Side-chain replacements in a minibinder designed against TsaE

The starting design was a largely helical, 75-residue minibinder, modelled with its second, third and fourth helices against the tRNA threonylcarbamoyladenosine biosynthesis protein TsaE from Flavobacteriaceae. All structures and binding outcomes described here were predicted in silico, not measured.

Target sequence: MSLTYELSEIDSIAMQLLSKVKSKTLLFYGEMGAGKTTLIKALVKALGAPDLVSSPTFSLVNEYQTSQGRIFHFDFYRIEDEAEALDMGIEDYLNTQDWKLIEWPQKIERLLDQDVQKLEVSVLENGLRKLKFC

Starting design: PRPLTPEERRELAAFLAANPHARRLAERLLRDAGDDPEARREILRTFYRVRAAREALGPGGPDHYARRANDPRNR

Backbone model:
Amino acid sequence: MSLTYELSEIDSIAMQLLSKVKSKTLLFYGEMGAGKTTLIKALVKALGAPDLVSSPTFSLVNEYQTSQGRIFHFDFYRIEDEAEALDMGIEDYLNTQDWKLIEWPQKIERLLDQDVQKLEVSVLENGLRKLKFC
Amino acid sequence: PRPLTPEERRELAAFLAANPHARRLAERLLRDAGDDPEARREILRTFYRVRAAREALGPGGPDHYARRANDPRNR
């Protein structure tokens, strides 16, 4: 299944995505510049943490608080070895009931279990975005 | 990689006993590797190095990787 959208529709797409996913561990695949981080910001906002959403800068993870729990946003773009995710204790994050939104999950694929929702974000030739549920 | 020494194996075992989520992940990776001795040694060596990295962080461990940059002991 897939959704096609303009970036101006991102908030609506985020709400639709949340209604369809079957796991709180969301894996975002796609090329750099496909709009993964923009979609993740919209998701964090939709989950109730609308302020100060940014990609992690000094860490591999940002934590957001909501009235319903925590949201963890991971960006593994810069790691070279899955051991770096182990250094931060990724297994403990994965074992919580909180939302986990993971960019560049292929860097840690062996560390993930099967309770995940894979999402692929791409740019179409006409400039629209495509979100594919894998 | 080279096999862990008996002392290194004891240290790793203690770490995994204290960190059940890490232990379960290591066990799964070892099952997936099957009888491949090179892959199994790599997994054990990786977790042994992870042990050392987390011990260098001190109390609180690695559960907040961003906070390690602000640990006073890193000054």

In binder helix 2, His21 lay against target Glu91, Asp92 and Asn95, and Ala22 against target Glu91. Binder Leu25 and Leu29 met target Leu111 and Arg110, respectively, while binder Arg28 hydrogen-bonded to the target backbone from Arg110 to Leu112. In binder helix 3, Phe47, Val50 and Arg54 gathered around target Leu86. From binder helix 4, Pro62 and Tyr65 reached target Met88. Each trial applied binder replacements to the working design, the best obtained up to that point.

In trial 1, with p.Arg51Tyr, the predicted affinity of the binder for the target fell sharply. Binder Arg51, in helix 3, had no steady target contact, so the contacts did not explain why the variant could not be placed reliably.

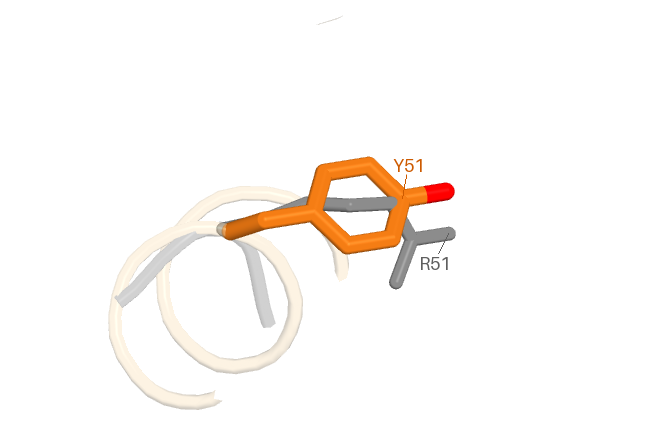
The p.Arg51Tyr site, old side chain gray and new one orange, with no target residue (blue in close-ups) near enough to be drawn. Throughout, dashed lines are the polar contacts of just the one model drawn; the text counts only contacts that most of the models share.

Trial 2, p.Arg54Lys + p.Asp63Asn, gave much poorer predicted binding and no dependable pose. Binder Arg54 had hydrogen-bonded to the backbone of target Leu86 and formed a salt bridge with target Glu91; binder Asp63, in helix 4, had no steady partner. Lysine may have been unable to bridge both sites, although the replacements were not separated.

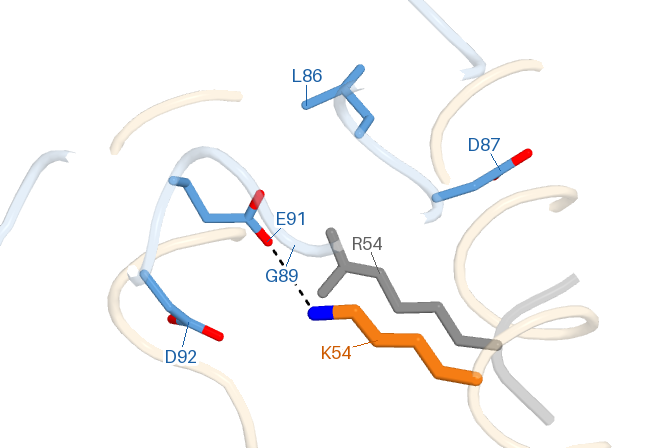
The p.Arg54Lys site with target Leu86, Asp87, Gly89, Glu91 and Asp92.

With p.His21Lys + p.Leu29Val in trial 3, the binder was predicted to hold the target far less firmly, and its placement became uncertain. The histidine ring against target Glu91 was gone, and the side chain against target Arg110 was shorter and less suited to a helix. Either change could have been responsible.

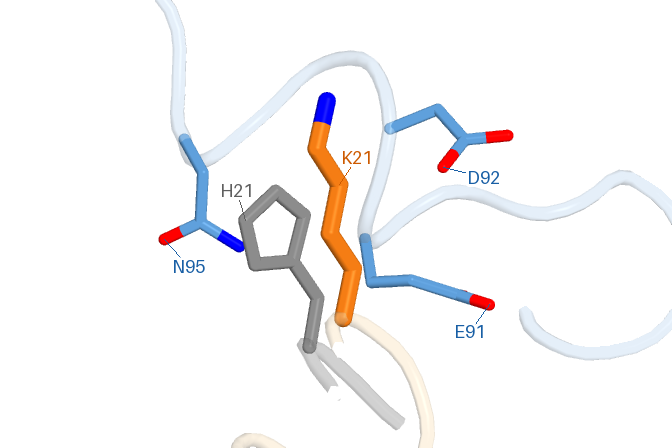
The p.His21Lys site with target Glu91, Asp92 and Asn95.

In trial 4, with p.Arg28Asn, computed affinity dropped steeply, and no trustworthy complex emerged. Asparagine can donate hydrogen bonds, but it was probably too short to reach the target backbone at Arg110, Leu111 and Leu112 as arginine had.

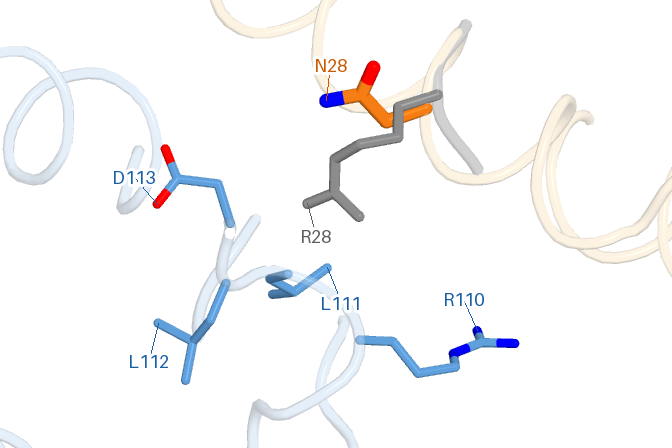
The p.Arg28Asn site with target Arg110, Leu111, Leu112 and Asp113.

The result of trial 5, p.Ala22Gly, was poorer predicted binding, with the pose left in doubt. Glycine removed the methyl group that had rested on target Glu91 and may also have loosened binder helix 2.

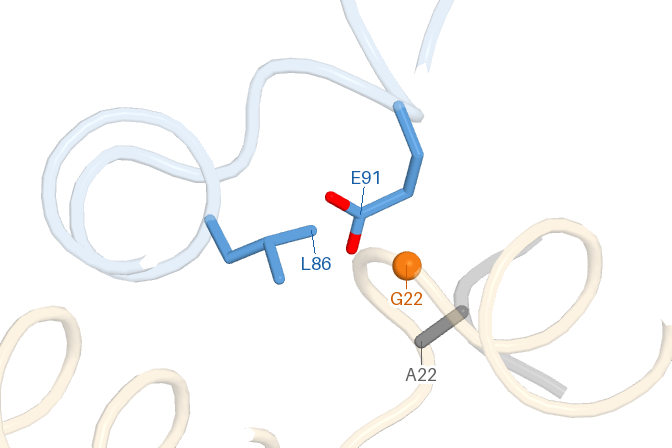
The p.Ala22Gly variant laid onto the earlier pose, with target Leu86 and Glu91.

With p.His21Ser + p.Ala53Leu in trial 6, the modelled binder held the target much less firmly and lacked a clear orientation. Serine offered less surface to target Glu91, Asp92 and Asn95, while leucine added bulk in binder helix 3 where alanine had only grazed target Asp87. Lost packing and crowding were both plausible causes.

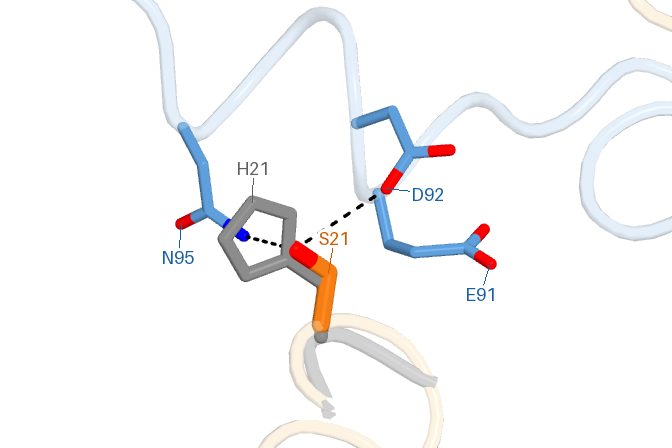
The p.His21Ser site with target Glu91, Asp92 and Asn95.

In trial 7, with p.Arg28Val, predicted affinity fell greatly, and the binding geometry was unresolved. The valine side chain cannot hydrogen-bond to the target backbone. Together with the asparagine result, this suggested that the position needed both reach and donor groups.

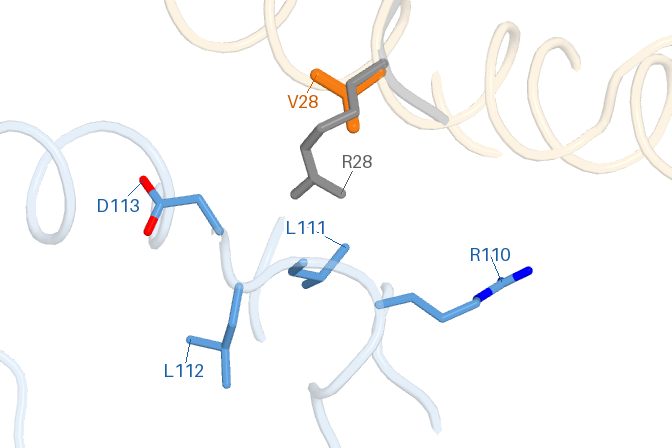
The p.Arg28Val variant laid onto the earlier pose, with target Arg110 through Asp113.

Trial 8, p.His21Tyr + p.Arg54Tyr, yielded poorer computed binding in a different pose. Both original residues had engaged target Glu91. Binder Tyr21 instead hydrogen-bonded to target Asp11 and leaned on target Met15, Lys45 and Ala46, while binder Tyr54 met target Leu47, Gly48 and Gln68. This surface apparently did not compensate for the one vacated.

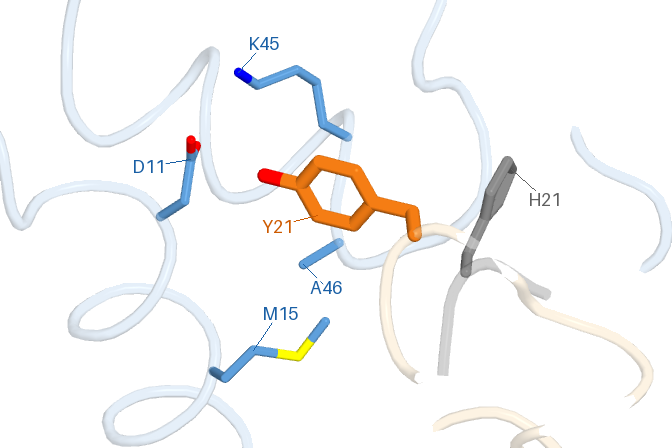
The p.His21Tyr site, old binder laid onto the new pose, with target Asp11, Met15, Lys45 and Ala46.

With p.Ala22Asn in trial 9, the binder was expected to hold the target far less firmly and could not be positioned with confidence. The larger, polar side chain may not have fitted where alanine met target Glu91.

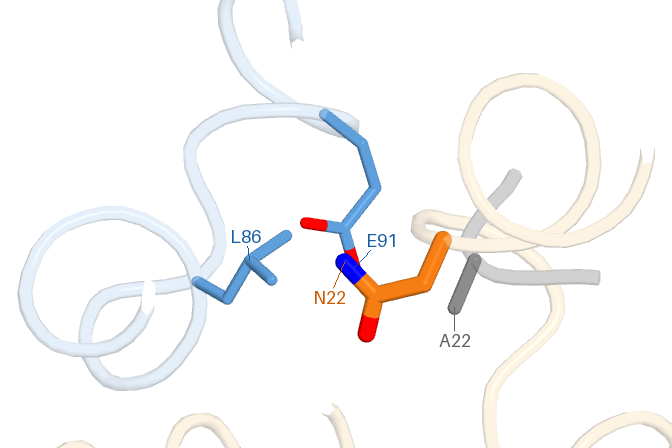
The p.Ala22Asn variant laid onto the earlier pose, with target Leu86 and Glu91.

Trial 10, p.Asp63Met, left predicted binding essentially unaffected. Unlike aspartate, methionine lay against target Asp92 and Tyr93. Binder Ala53 and Ala66 settled against target Asp87 and Val61, respectively, and the backbone of binder Pro62 hydrogen-bonded to target Tyr93. However, binder Pro62 left target Met88, and binder Tyr65 left target Asp87. Gains and losses may have cancelled, and the starting design remained the working design.

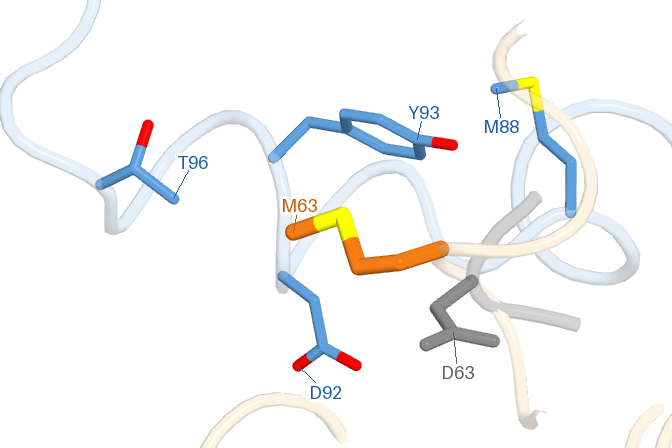
The p.Asp63Met site with target Met88, Asp92, Tyr93 and Thr96.

In trial 11, with p.Arg24Lys + p.Ala66Thr, predicted affinity rose, and both replacements were carried forward. Position 24 in binder helix 2 only brushed target Asn95, before and after. In the binder's strand, Ala66 had scarcely reached target Ser59 and Val61, whereas threonine packed against that valine and hydrogen-bonded to target Tyr93. Its methyl and hydroxyl groups seemed suited to this mixed surface, but the trial did not isolate their contribution.

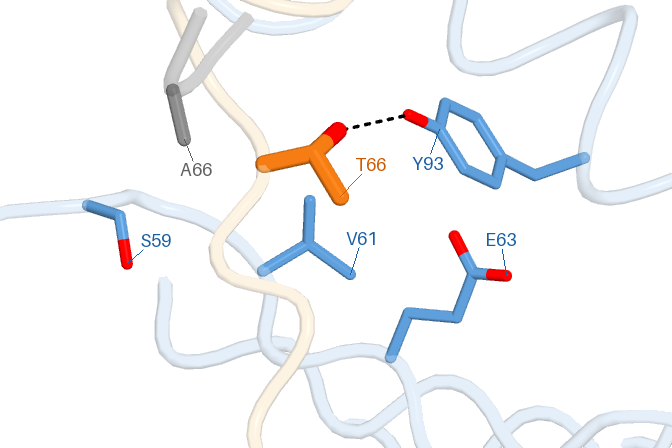
The p.Ala66Thr site with target Ser59, Val61, Glu63 and Tyr93.

With the reversion p.Thr66Ala in trial 12, the modelled binder held the target about as firmly. Alanine kept only a glancing contact with target Tyr93, the pose shifted, binder Arg49 lost a salt bridge with target Asp87, and binder Asn70 left target Tyr64. The contacts did not explain this tolerance, and the preceding gain could not be assigned to threonine alone. The working design kept Thr66.

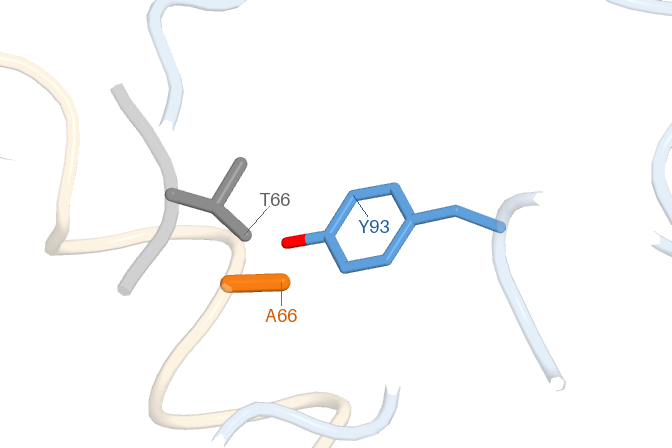
The p.Thr66Ala site, old binder laid onto the new pose, with target Tyr93.

Trial 13, p.Thr46Met, gave greatly improved predicted binding and became the working design. In binder helix 3, threonine had hardly touched target Ala83 and Leu86; methionine packed against both and against target Glu82. Its long, flexible, nonpolar side chain probably filled space that threonine had left open. Binder Glu42 also gained a salt bridge with target Arg110 while approaching the like-charged target Glu82, and binder Arg49 lost its pairing with target Asp87.

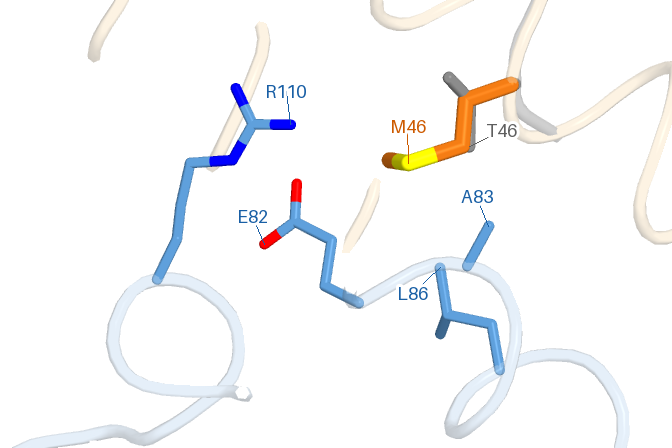
The p.Thr46Met site with target Glu82, Ala83, Leu86 and Arg110.

In trial 14, with p.Glu42Asp + p.Met46Thr, computed affinity fell and the pose shifted. Threonine again only skimmed target Ala83 and Leu86, and the shorter aspartate in binder helix 3 no longer reached target Arg110. This agreed with a role for methionine, though the lost salt bridge may have contributed.

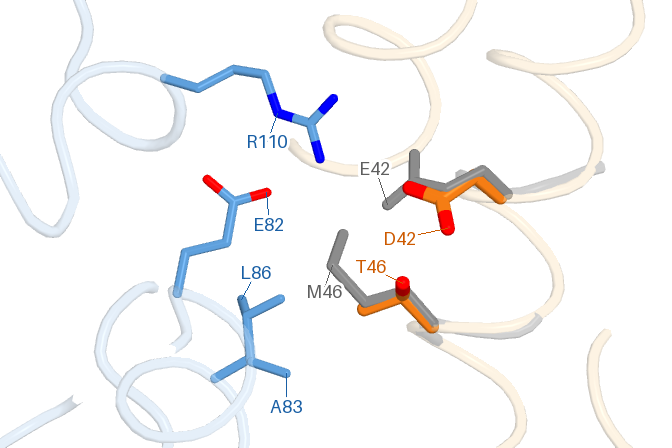
The p.Glu42Asp + p.Met46Thr sites with target Glu82, Ala83, Leu86 and Arg110.

With p.Ala22Leu in trial 15, the binder was predicted to hold the target much less firmly. Leucine still met target Glu91, but a distant backbone hydrogen bond between binder Tyr65 and target Val61 disappeared. The extra bulk may have disturbed the seating of the binder. Since glycine and asparagine had also fared worse, alanine appeared closely matched to this space.

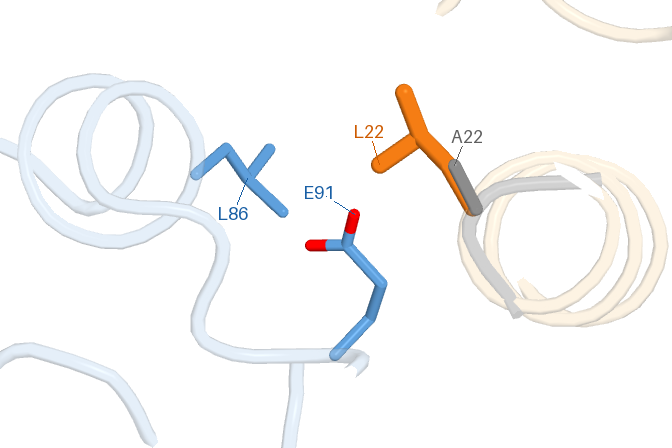
The p.Ala22Leu site with target Leu86 and Glu91.

The outcome of trial 16, p.Gly61Tyr, was improved predicted binding, and the replacement was retained. Glycine in binder helix 4 had made no steady contact, whereas tyrosine lay on target Met88 and Gly89. A methionine beside the exposed backbone of a glycine plausibly offered a good surface for a flat aromatic ring.

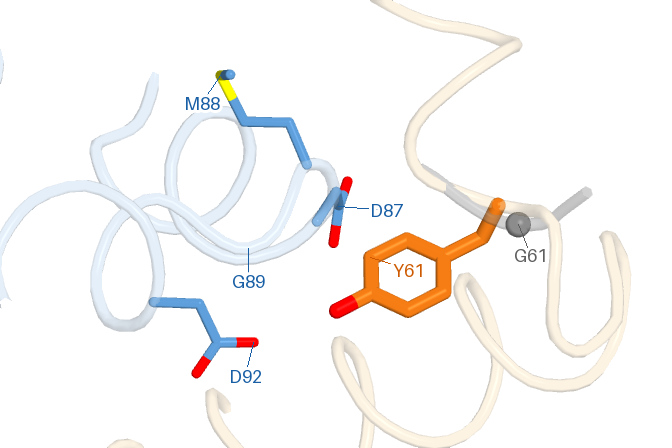
The p.Gly61Tyr site with target Asp87, Met88, Gly89 and Asp92.

In trial 17, with p.Tyr61Asn, modelled affinity fell sharply. Asparagine did not maintain the contacts with target Met88 and Gly89, and binder Tyr65 lost its packing against target Leu60. A small polar side chain apparently could not stand in for the ring.

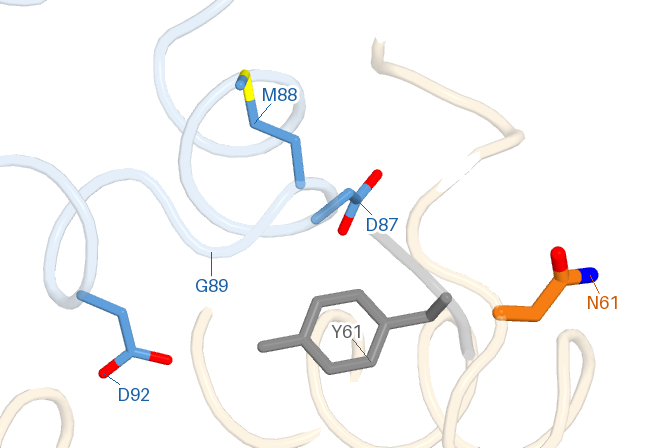
The p.Tyr61Asn site with target Asp87, Met88, Gly89 and Asp92.

Trial 18, p.His21Phe + p.Met46Arg, produced far poorer predicted binding. Phenylalanine kept histidine's contacts with target Glu91 and Asn95 and added target Asp92. Arginine formed a salt bridge with target Glu82, but lost target Ala83 and brought its positive charge close to target Arg110. Binder Tyr61 also came away from target Met88 and Gly89. Repulsion was a possible cause, although an effect of phenylalanine could not be excluded.

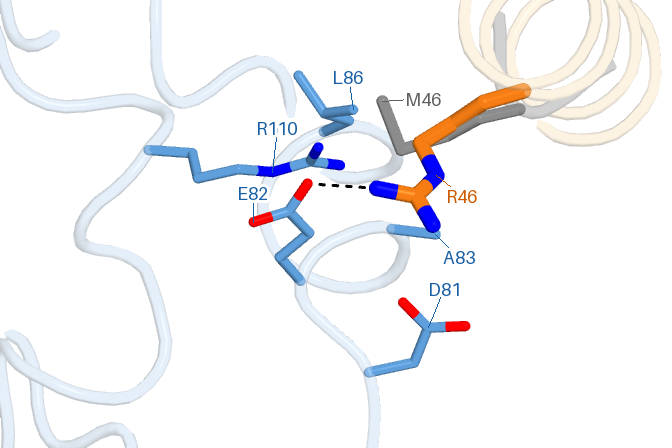
The p.Met46Arg site with target Asp81, Glu82, Ala83, Leu86 and Arg110.

With p.Arg67Lys + p.Arg75Asn in trial 19, the binder was computed to hold the target about as firmly, and the pair was not adopted. Position 67 in the binder's strand lost contact with target Val53 but kept its backbone hydrogen bonds to target Val61 and Glu63. The binder's terminal residue let go of target Asp51. Both lost contacts therefore seemed dispensable.

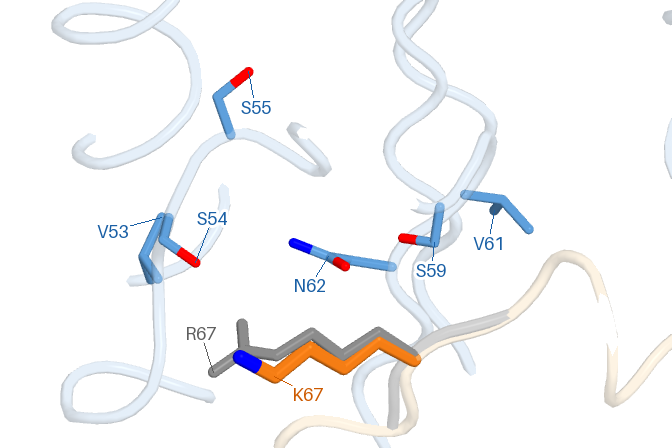
The p.Arg67Lys site with target Val53, Ser54, Ser55, Ser59, Val61 and Asn62.

The best design overall carried p.Arg24Lys + p.Thr46Met + p.Gly61Tyr + p.Ala66Thr. It was predicted to bind far better than the starting design, with a confidently modelled interface in which binder Arg49 again paired with target Asp87.

Final design: PRPLTPEERRELAAFLAANPHARKLAERLLRDAGDDPEARREILRMFYRVRAAREALGPGYPDHYTRRANDPRNR

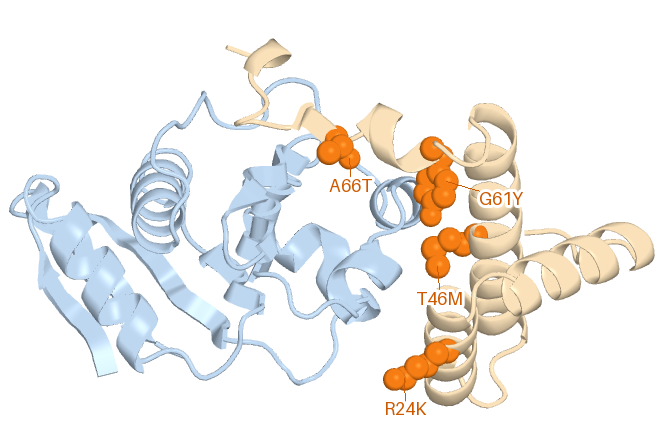
The whole final complex, target pale blue and binder pale orange, with side chains that differ from the start as orange spheres.

Taken together, the predictions favored nonpolar cover for target Leu86 from binder Met46, Phe47 and Val50, and aromatic rings at binder positions 61 and 65 against target Met88. Of these, Met46 and Tyr61 were supported by single replacements. They also favored a long hydrogen-bond donor, binder Arg28, for the target backbone from Arg110 to Leu112, and alanine at binder position 22 beside target Glu91. Binder His21 and Arg54 appeared worth keeping near that glutamate, although neither was replaced alone. Binder residues 65 to 69 paired with the target backbone from Leu60 to Glu63, and modest side-chain changes at binder positions 66 and 67 were tolerated. The predictions disfavored shortening binder Arg28, enlarging or shrinking binder Ala22, putting asparagine at binder position 61 or tyrosine at 51, and, less certainly, placing a positive charge at binder position 46 beside target Arg110.